# Reading an antibody interface with a DUF7673 protein

The target is a DUF7673 domain-containing protein. The site considered here is mostly helical, with a few loop residues, and it presents both hydrophobic and charged side chains.

Target sequence: MITLKASANDIERALHELHELASSGTGSDARHAGNFLLALWDGELNPLNVSEFQYLDPNHMRQALQLFTFLMTTGTSLKKFMSADAIDQVADNLSRLNCQSYTGWDYGNGSSETIVRPAAQTLP

The binder is an antibody Fv, made of a heavy-chain and a light-chain variable domain.

Starting design: VH: EVQLVQSGAEVKKPGASVKVSCKASGYTFTTGRIHWVRQAPGQGLEWIGGIEPKNGRTKYRQKFQGRVTMTADTSTSTVYMELSSLRSEDTAVYYCARFRTIRDEDGKLVASYVWGQGTLVTVSS VL: DVQVTQSPSSLSASVGDRVTITCRSSQSSLFSFGHKSLSWYLHKPGKAPQLLIYEASKRASGVPDRFSGSGSGTDFTLTISSLQPEDFATYYCMQGGGEERTFGQGTKVEIK

The two are predicted to dock like this:
Amino acid sequence: MITLKASANDIERALHELHELASSGTGSDARHAGNFLLALWDGELNPLNVSEFQYLDPNHMRQALQLFTFLMTTGTSLKKFMSADAIDQVADNLSRLNCQSYTGWDYGNGSSETIVRPAAQTLP
Amino acid sequence: EVQLVQSGAEVKKPGASVKVSCKASGYTFTTGRIHWVRQAPGQGLEWIGGIEPKNGRTKYRQKFQGRVTMTADTSTSTVYMELSSLRSEDTAVYYCARFRTIRDEDGKLVASYVWGQGTLVTVSS
Amino acid sequence: DVQVTQSPSSLSASVGDRVTITCRSSQSSLFSFGHKSLSWYLHKPGKAPQLLIYEASKRASGVPDRFSGSGSGTDFTLTISSLQPEDFATYYCMQGGGEERTFGQGTKVEIK
């Protein structure tokens, strides 16, 4: 059950835990949380793909919806709570995760396509 | 090692424009912002503005709005700062800089504050 | 517009003195759930600024223990516990919580 009712402590926890996941986590949940925070911070440049976001794990989804509801109902921007450096850490991790692009699935006997790591960028 | 290497000194006449380059290396160029800061003789450090290379979005100090243009070329990992309608008070050393806290191999946050070597721009008749 | 004021604008001191420089910002440099957004630099003529302190109180790599930073919100302090000959320079704080950066006007530390 997802509850959207949140105390000030719940919002503070959501900010910290979503940021930790997005800035240092791996896998799809880190990617979803990262895209969510980027969209809240600057949605014009970082639109949220809701079709992908819906797959965020249930615990972090509850926190995301609590945070979203808080910001929308108070008319407050994420920029008031999260610094540019904090959101840049999220962008860094997301870039790292996207640079390790891959296609893969399990064929039921352990077969999968190899995760393709990008070659070192010819620019820095 | 993160490095920012700037173009060489320039001498300009009042009313001209100057374009200073800043080539980045040692990190993924599209991550973060490049800032421009200047110091006129006998003066303190003054932030001019910054650019996000990924999307070209800029933010300028109001004092420079309308006279400064910052651009990025991701194919060469280079940002540019162009200052137009130069005046004698624009004589300064111009720095590009990156102000980041990033995660190291152990996941710990470390400072990555890097400055270019500076570019002297002299505006004289 | 964020305003950042350093105090004093200059001081004269001897080797071994304790030096305190203050920085006041018109906008809070503490974000709830983010980084403290105040840094301190040492600047000598002809060289790029050198980071001393970031996030208000964290020493940059290679910076001696005699440098310490403190404060939060709008009021910040850089302390040099025992001034050394190489510490005669101009010191700047920089506020940078948002997308912009604002430098204090600088504090010149001169040999007495």
């Amino acid at each position: 059950m997802i509850t959207l009712k949140a105390s000030a402590n719940d919002i503070e926890r959501a900010l910290h835990e979503l940021h930790e996941l997005a800035s240092s986590g791996t896998g799809s949940d880190a990617r979803h949380a990262g895209n969510f925070l980027l969209a809240l911070w600057d949605g014009e440049l970082n639109p949220l793909n809701v079709s992908e976001f819906q797959y965020l794990d249930p615990n972090h989804m509850r926190q995301a919806l609590q945070l979203f509801t808080f910001l929308m109902t108070t008319g407050t921007s994420l920029k008031k709570f999260m610094s540019a450096d904090a959101i840049d850490q999220v962008a860094d991790n997301l870039s790292r995760l996207n640079c390790q692009s891959y296609t893969g699935w399990d064929y039921g006997n352990g077969s999968s396509e190899t995760i393709v790591r990008p070659a070192a960028q010819t620019l820095p | 090692e993160v490095q920012l290497v700037q173009s060489g000194a320039e001498v300009k006449k009042p009313g001209a424009s100057v374009k200073v380059s800043c080539k980045a290396s040692g990190y993924t160029f599209t991550t973060g912002r490049i800032h421009w800061v200047r110091q006129a003789p006998g003066q303190g450090l003054e932030w001019i503005g910054g650019i996000e290379p990924k999307n070209g979005r800029t933010k300028y100090r109001q004092k420079f709005q309308g006279r400064v243009t910052m651009t990025a070329d991701t194919s060469t990992s280079t940002v540019y700062m162009e200052l137009s309608s130069l005046r004698s008070e624009d004589t300064a050393v111009y720095y590009c800089a990156r102000f980041r806290t990033i995660r190291d191999e152990d996941g710990k946050l470390v400072a990555s504050y890097v400055w270019g070597q500076g570019t002297l721009v002299t505006v004289s008749s | 517009d964020v305003q950042v004021t350093q105090s004093p604008s200059s001081l004269s001191a001897s080797v071994g003195d304790r030096v305190t420089i203050t920085c006041r910002s018109s906008q809070s440099s503490l974000f709830s759930f983010g980084h403290k957004s105040l840094s301190w630099y040492l600047h000598k003529p002809g060289k790029a600024p050198q980071l001393l302190i970031y996030e208000a109180s964290k020493r940059a790599s290679g910076v001696p223990d005699r440098f310490s930073g403190s404060g939060s919100g709008t009021d910040f302090t850089l302390t040099i516990s025992s001034l050394q000959p190489e510490d005669f320079a101009t010191y700047y704080c920089m506020q940078g919580g948002g997308e912009e950066r604002t430098f204090g006007q600088g504090t010149k530390v001169e040999i007495k």

Residues are numbered sequentially along each chain, not by an antibody convention. Every structure and binding outcome described here is computed rather than measured. Each mutant is built on the best design so far and compared with it, and its edits carry forward only if it ranks higher.

## Heavy-chain contacts in CDR-H1 and CDR-H3

The first mutant carries heavy-chain Leu109Pro, in CDR-H3, where the leucine rests against target Gln89. The edit is predicted to leave binding about the same and is not kept. Proline makes no steady contact with the target. Elsewhere, light-chain His35 loses its contact with target Ala86, and heavy-chain Glu52 comes near the like-charged target Asp88. The leucine's contact therefore seems to contribute little.

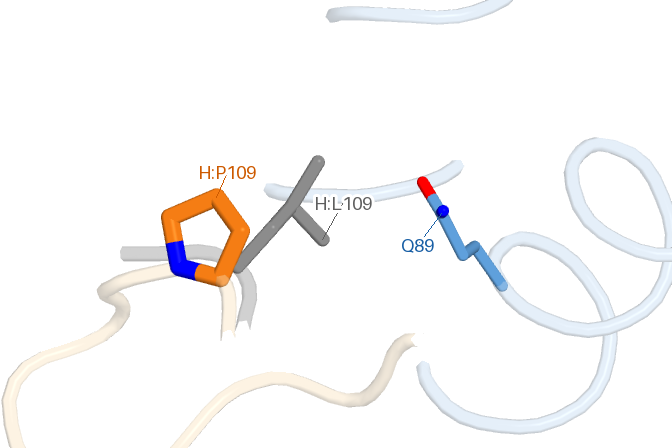
Heavy-chain Leu109Pro beside target Gln89, with the old side chain in gray, the new one in orange and the target in blue. These views use one predicted model apiece and draw its polar contacts as dashes; the description keeps to bonds found in a majority of the models.

Heavy-chain Arg33Asp reverses a charge in CDR-H1, where the arginine forms a salt bridge with target Asp88. This is predicted to impair binding severely, and the mutant cannot be placed on the target with confidence. A likely reason is that a short, negative side chain both removes the bridge and faces another carboxylate.

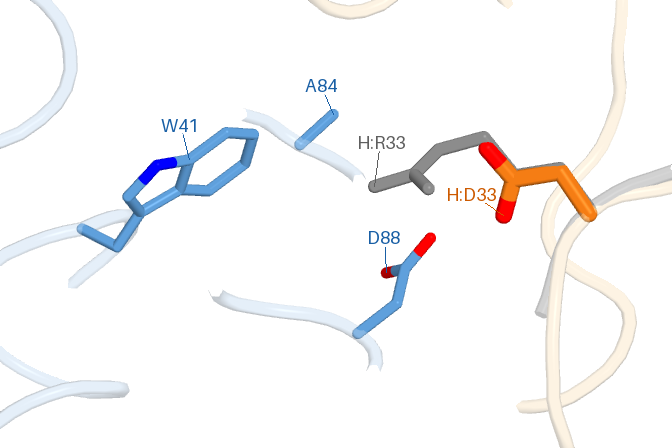
Heavy-chain Arg33Asp, laid onto the earlier design's pose, with target Trp41, Ala84 and Asp88.

The next mutant combines heavy-chain Arg103Tyr and Leu109Phe in CDR-H3. The arginine pairs with target Glu20, hydrogen-bonds to the backbone of target Ser23 and lies against target Ser24, while the leucine touches target Gln89. Together the edits are predicted to impair binding greatly, and no reliable complex emerges. Losing the arginine's polar contacts may be responsible, as may the bulk of the aromatic rings, but the two edits cannot be separated here.

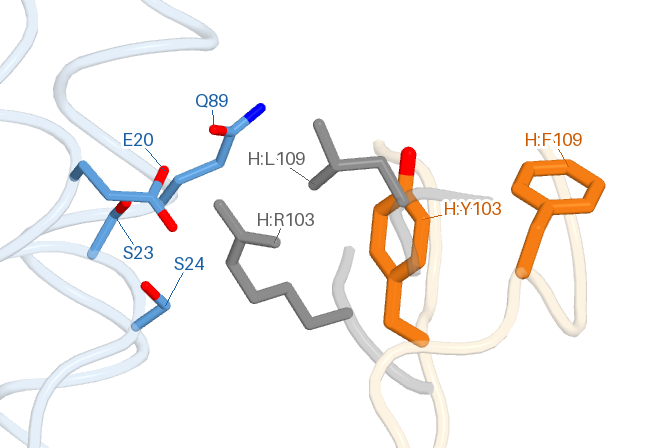
Heavy-chain Arg103Tyr and Leu109Phe, laid onto the earlier design's pose, with target Glu20, Ser23, Ser24 and Gln89.

## CDR-L1 and CDR-H3 against the target helices

Light-chain Phe33Arg replaces a CDR-L1 ring that nestles against target Leu15, His16 and Phe81. It is predicted to impair binding sharply, leaving the Fv without a dependable placement. This largely hydrophobic patch probably suits a nonpolar ring, whereas arginine would have to shed water from its charged group to fill the same space.

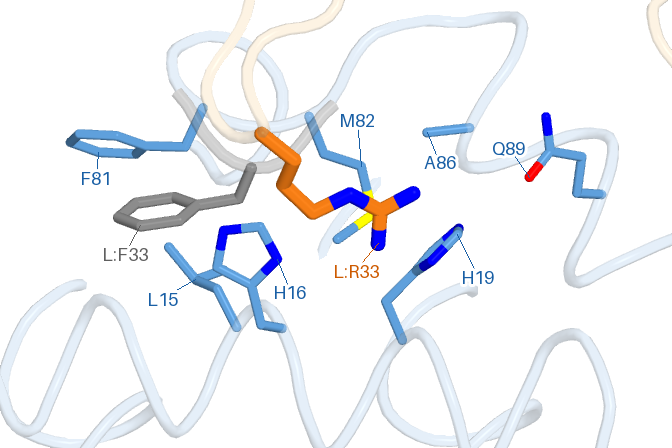
Light-chain Phe33Arg, laid onto the earlier design's pose, with target Leu15, His16, His19, Phe81, Met82, Ala86 and Gln89.

In CDR-H3, heavy-chain Thr101Asn changes a residue that hydrogen-bonds to target Asp85. Binding is predicted to be greatly impaired, and the modelled complex is too uncertain to show new contacts. Asparagine can also donate hydrogen bonds, so the problem may be geometric: its amide reaches farther than threonine's hydroxyl, and it lacks the branch next to the backbone.

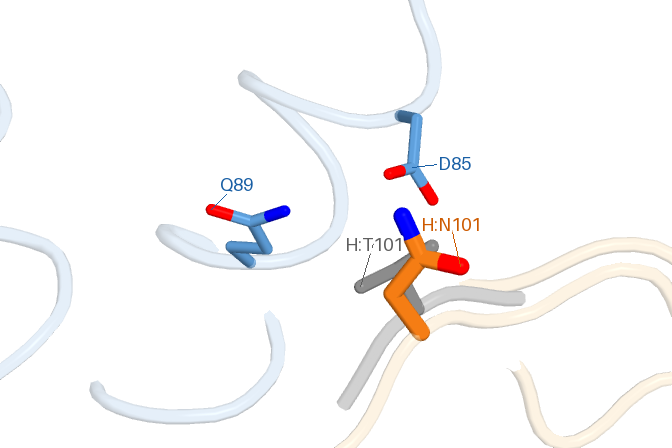
Heavy-chain Thr101Asn, laid onto the earlier design's pose, with target Asp85 and Gln89.

Light-chain Ser32Gly removes the side chain of a CDR-L1 residue that only grazes target Phe81. Predicted binding is essentially unchanged, so the starting design remains the best design so far. The Fv shifts, the glycine forms a backbone hydrogen bond with target Phe81, and light-chain Phe31 reaches target Lys80. New contacts need not bring a net gain, and here glycine's flexibility may offset them.

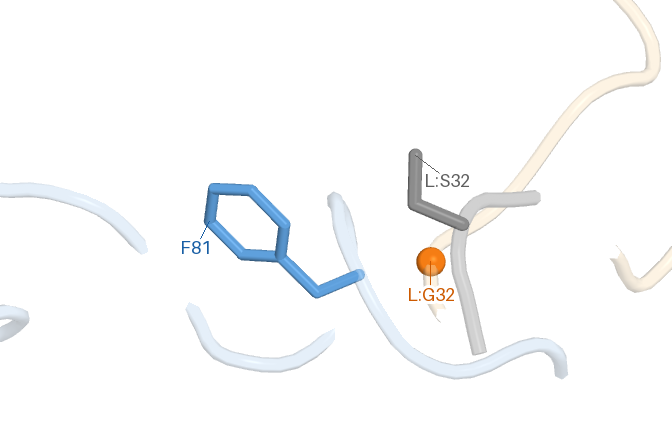
Light-chain Ser32Gly beside target Phe81.

## CDR-L3 and the CDR-H1 rim

One mutant pairs heavy-chain Thr31Tyr, in CDR-H1, with light-chain Arg101Tyr, in CDR-L3. The threonine brushes target Ser95, and the arginine has no steady target contact. The pair is predicted to improve binding, and both edits enter the best design so far.

The heavy-chain tyrosine makes no lasting contact, and the light-chain tyrosine only skims target Asp85, but the Fv settles differently. Heavy-chain Arg33 now meets target Ala84, and light-chain Ser32 and Lys36 hydrogen-bond to target Glu12 and His16, respectively. Light-chain His35 loses its contact with target Ala86. The benefit may come indirectly from this repositioning, and this mutant alone cannot assign it to either edit.

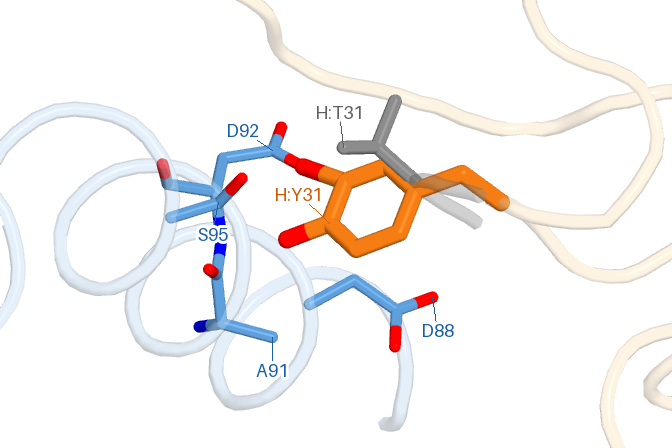
Heavy-chain Thr31Tyr with target Asp88, Ala91, Asp92 and Ser95.

Light-chain Gly98Ser adds a side chain where the CDR-L3 backbone hydrogen-bonds to the backbones of target Lys79, Met82 and Ala84. The edit is predicted to impair binding. Serine lies against target Trp41 and Lys79, but the glycine's hydrogen bonds are gone. The Fv shifts, giving light-chain Gly97 a backbone bond to target Ala84 while light-chain Lys36 loses its bond to target His16. Even a small side chain appears to disturb the close fit of the two backbones.

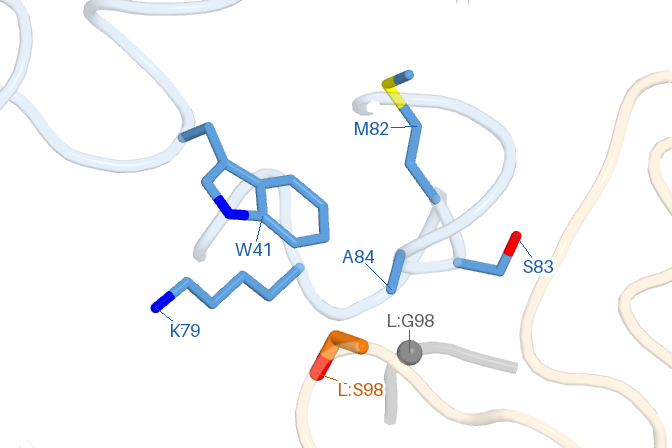
Light-chain Gly98Ser with target Trp41, Lys79, Met82, Ser83 and Ala84.

Light-chain Tyr101Lys puts a positive charge in place of the ring that skims target Asp85. Binding is predicted to be impaired, so the tyrosine stays. Lysine only just reaches target Ala84. In the shifted complex some contacts form, but the salt bridges from heavy-chain Arg57 to target Glu44 and from heavy-chain Arg100 to target Asp85 are lost. Tyrosine may support the surrounding loops better than a flexible cation such as lysine or the original arginine.

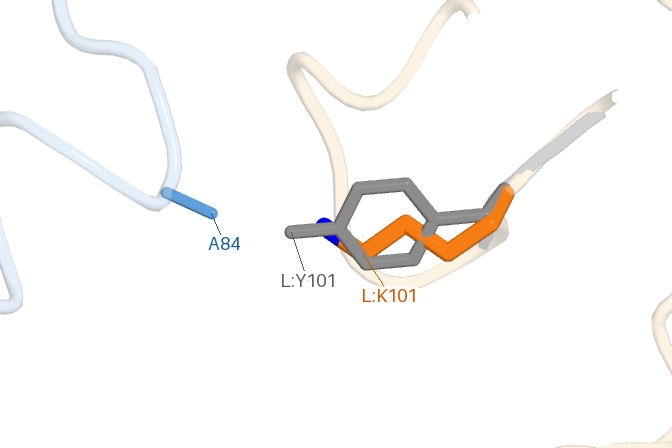
Light-chain Tyr101Lys beside target Ala84, with the old binder laid onto the new pose.

Light-chain Gly97Leu enlarges a CDR-L3 residue that has only glancing contact with target Lys79, Met82 and Ser83. This edit is predicted to improve binding and is carried forward. Leucine fits against target Lys80, Phe81 and Met82, and heavy-chain Arg33 gains close contact with target Asp88. The likely benefit is burial of nonpolar surface that glycine cannot cover. Adjacent glycines can thus play different roles: one permits a close backbone approach, while the other leaves room to fill.

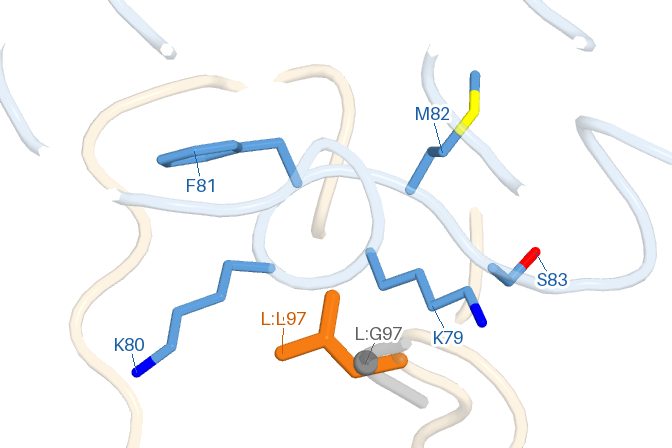
Light-chain Gly97Leu with target Lys79, Lys80, Phe81, Met82 and Ser83.

With that leucine in place, light-chain Gly98Asn alters the neighbor that bonds to the backbones of target Lys79, Met82 and Ala84. It is predicted to impair binding severely. Of those bonds, only the one to target Lys79 survives. The Fv moves, and although light-chain Glu99 gains contact with target Trp41, heavy-chain Arg33, Asn55 and Arg103 all lose packing contacts. As with serine, the simplest reading is that this backbone arrangement needs glycine's small size or conformational freedom.

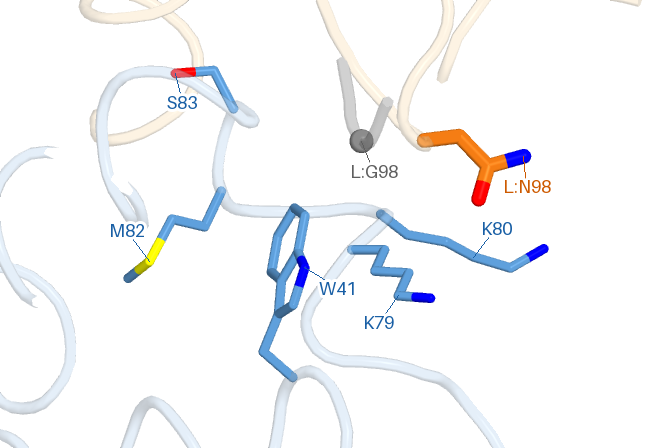
Light-chain Gly98Asn with target Trp41, Lys79, Lys80, Met82 and Ser83.

Heavy-chain Tyr31Thr restores the starting residue in CDR-H1, where the tyrosine now lightly touches target Ser95 and Arg117. The reversal is predicted to improve binding, and this mutant becomes the best design so far. Threonine merely brushes target Asp92, so the contacts do not explain the gain. The result does suggest that light-chain Arg101Tyr is the useful half of the earlier pair.

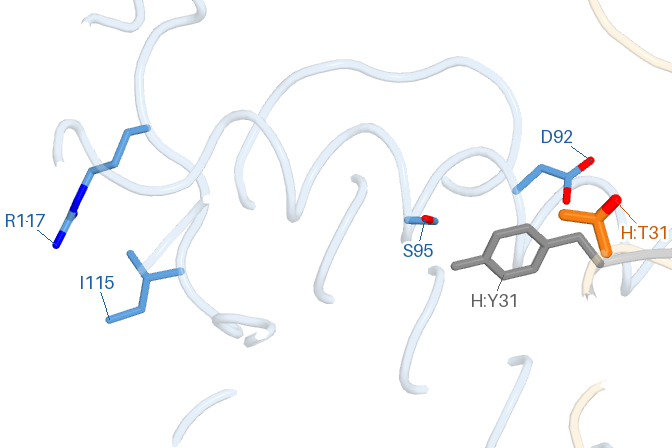
Heavy-chain Tyr31Thr with target Asp92, Ser95, Ile115 and Arg117.

## CDR-H3 at the acidic helix

Heavy-chain Arg100Lys exchanges one cation for another. The arginine forms salt bridges with target Asp85 and Asp92 and lies along target Asp88. No clear change in binding is predicted, and arginine is retained. Lysine keeps both bridges but loses the contact with target Asp88, while heavy-chain Thr101 and Leu109 gain contacts with target Gln89. Positive charge on a long side chain seems to matter more than the exact end group.

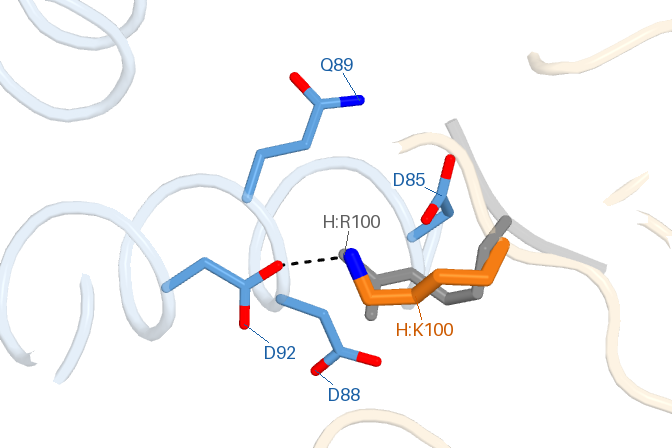
Heavy-chain Arg100Lys with target Asp85, Asp88, Gln89 and Asp92.

Heavy-chain Arg100Tyr replaces the same bridging arginine with a neutral aromatic residue. This mutant is predicted to impair binding. Tyrosine rests against target Asp88 and Asp92 and hydrogen-bonds to the latter, but it cannot form salt bridges. Taken with the lysine result, this suggests that packing and hydrogen bonding do not make up for charge on so acidic a surface.

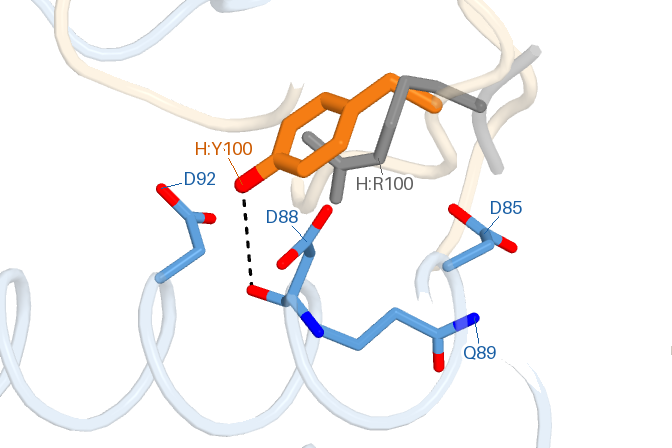
Heavy-chain Arg100Tyr with target Asp85, Asp88, Gln89 and Asp92.

## The CDR-L1 and CDR-H1 flanks

Light-chain Phe31Met swaps out a CDR-L1 ring that contacts target Ile11, Glu12 and Phe81. Predicted binding stays about level, and the edit is not adopted. Methionine keeps only the contact with target Phe81, and light-chain Glu55 comes near the like-charged target Asp85. A flexible hydrophobic side chain apparently does enough here.

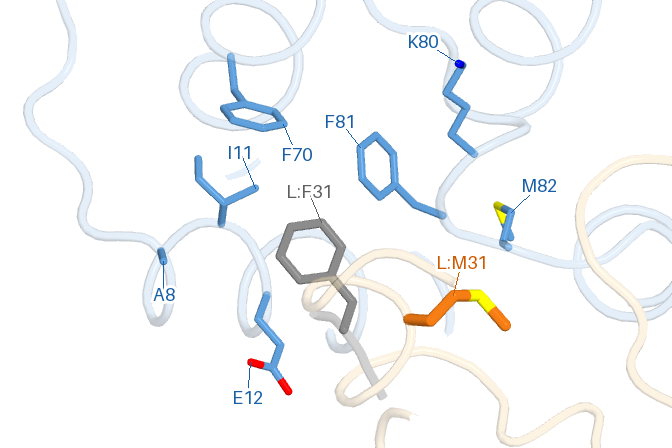
Light-chain Phe31Met with target Ala8, Ile11, Glu12, Phe70, Lys80, Phe81 and Met82.

Heavy-chain Thr31Arg places a long cation where threonine brushes target Asp92. It is predicted to leave binding much as it is, so threonine stays. The arginine forms a salt bridge with target Asp106. At the rim of an interface, such a bridge may only repay the cost of displacing water and ordering the side chain.

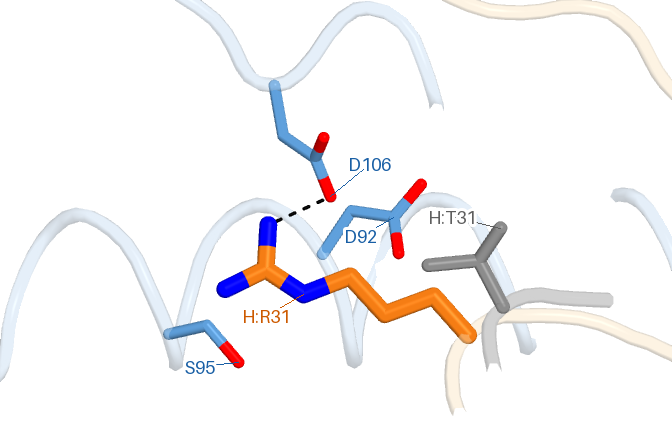
Heavy-chain Thr31Arg with target Asp92, Ser95 and Asp106.

## The interface as a whole

The best design overall is the one produced by heavy-chain Tyr31Thr. It differs from the start only by light-chain Gly97Leu and Arg101Tyr, yet it is predicted to bind far better, and its interface is modelled with confidence.

Final design: VH: EVQLVQSGAEVKKPGASVKVSCKASGYTFTTGRIHWVRQAPGQGLEWIGGIEPKNGRTKYRQKFQGRVTMTADTSTSTVYMELSSLRSEDTAVYYCARFRTIRDEDGKLVASYVWGQGTLVTVSS VL: DVQVTQSPSSLSASVGDRVTITCRSSQSSLFSFGHKSLSWYLHKPGKAPQLLIYEASKRASGVPDRFSGSGSGTDFTLTISSLQPEDFATYYCMQGLGEEYTFGQGTKVEIK

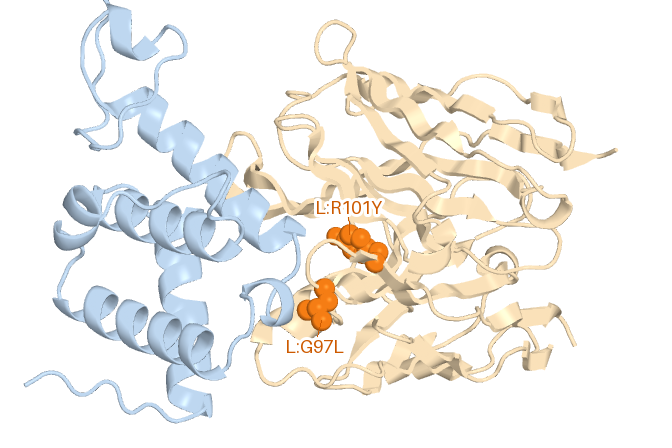
The whole final complex, with the target in pale blue, the binder in pale orange and the side chains that differ from the start as orange spheres.

On the heavy chain, the predictions favor positive charge facing the target's acidic helix. Heavy-chain Arg33 pairs with target Asp88, and either arginine or lysine at heavy-chain position 100 bridges target Asp85 and Asp92. Heavy-chain Thr101 adds a compact hydrogen-bonding partner for target Asp85. Heavy-chain Arg57 also pairs with target Asp42 and Glu44, although no mutant tests it.

On the light chain, they favor hydrophobic cover and a close backbone fit. Light-chain Phe33 lies against target Leu15, His16, His19 and Met82, and light-chain Leu97 covers target Lys80, Phe81 and Met82. Light-chain Gly98 bonds directly to the target backbone. Phenylalanine and methionine serve about equally at light-chain position 31, and tyrosine is preferred at light-chain position 101, probably for indirect reasons.

The predictions argue against an acid at heavy-chain position 33, loss of charge at heavy-chain position 100, asparagine at heavy-chain position 101, and paired aromatic edits at heavy-chain positions 103 and 109. They also disfavor cations at light-chain positions 33 and 101 and an added side chain at light-chain position 98. At heavy-chain position 31, on the rim, neither a large ring nor an extra salt bridge is predicted to improve on threonine.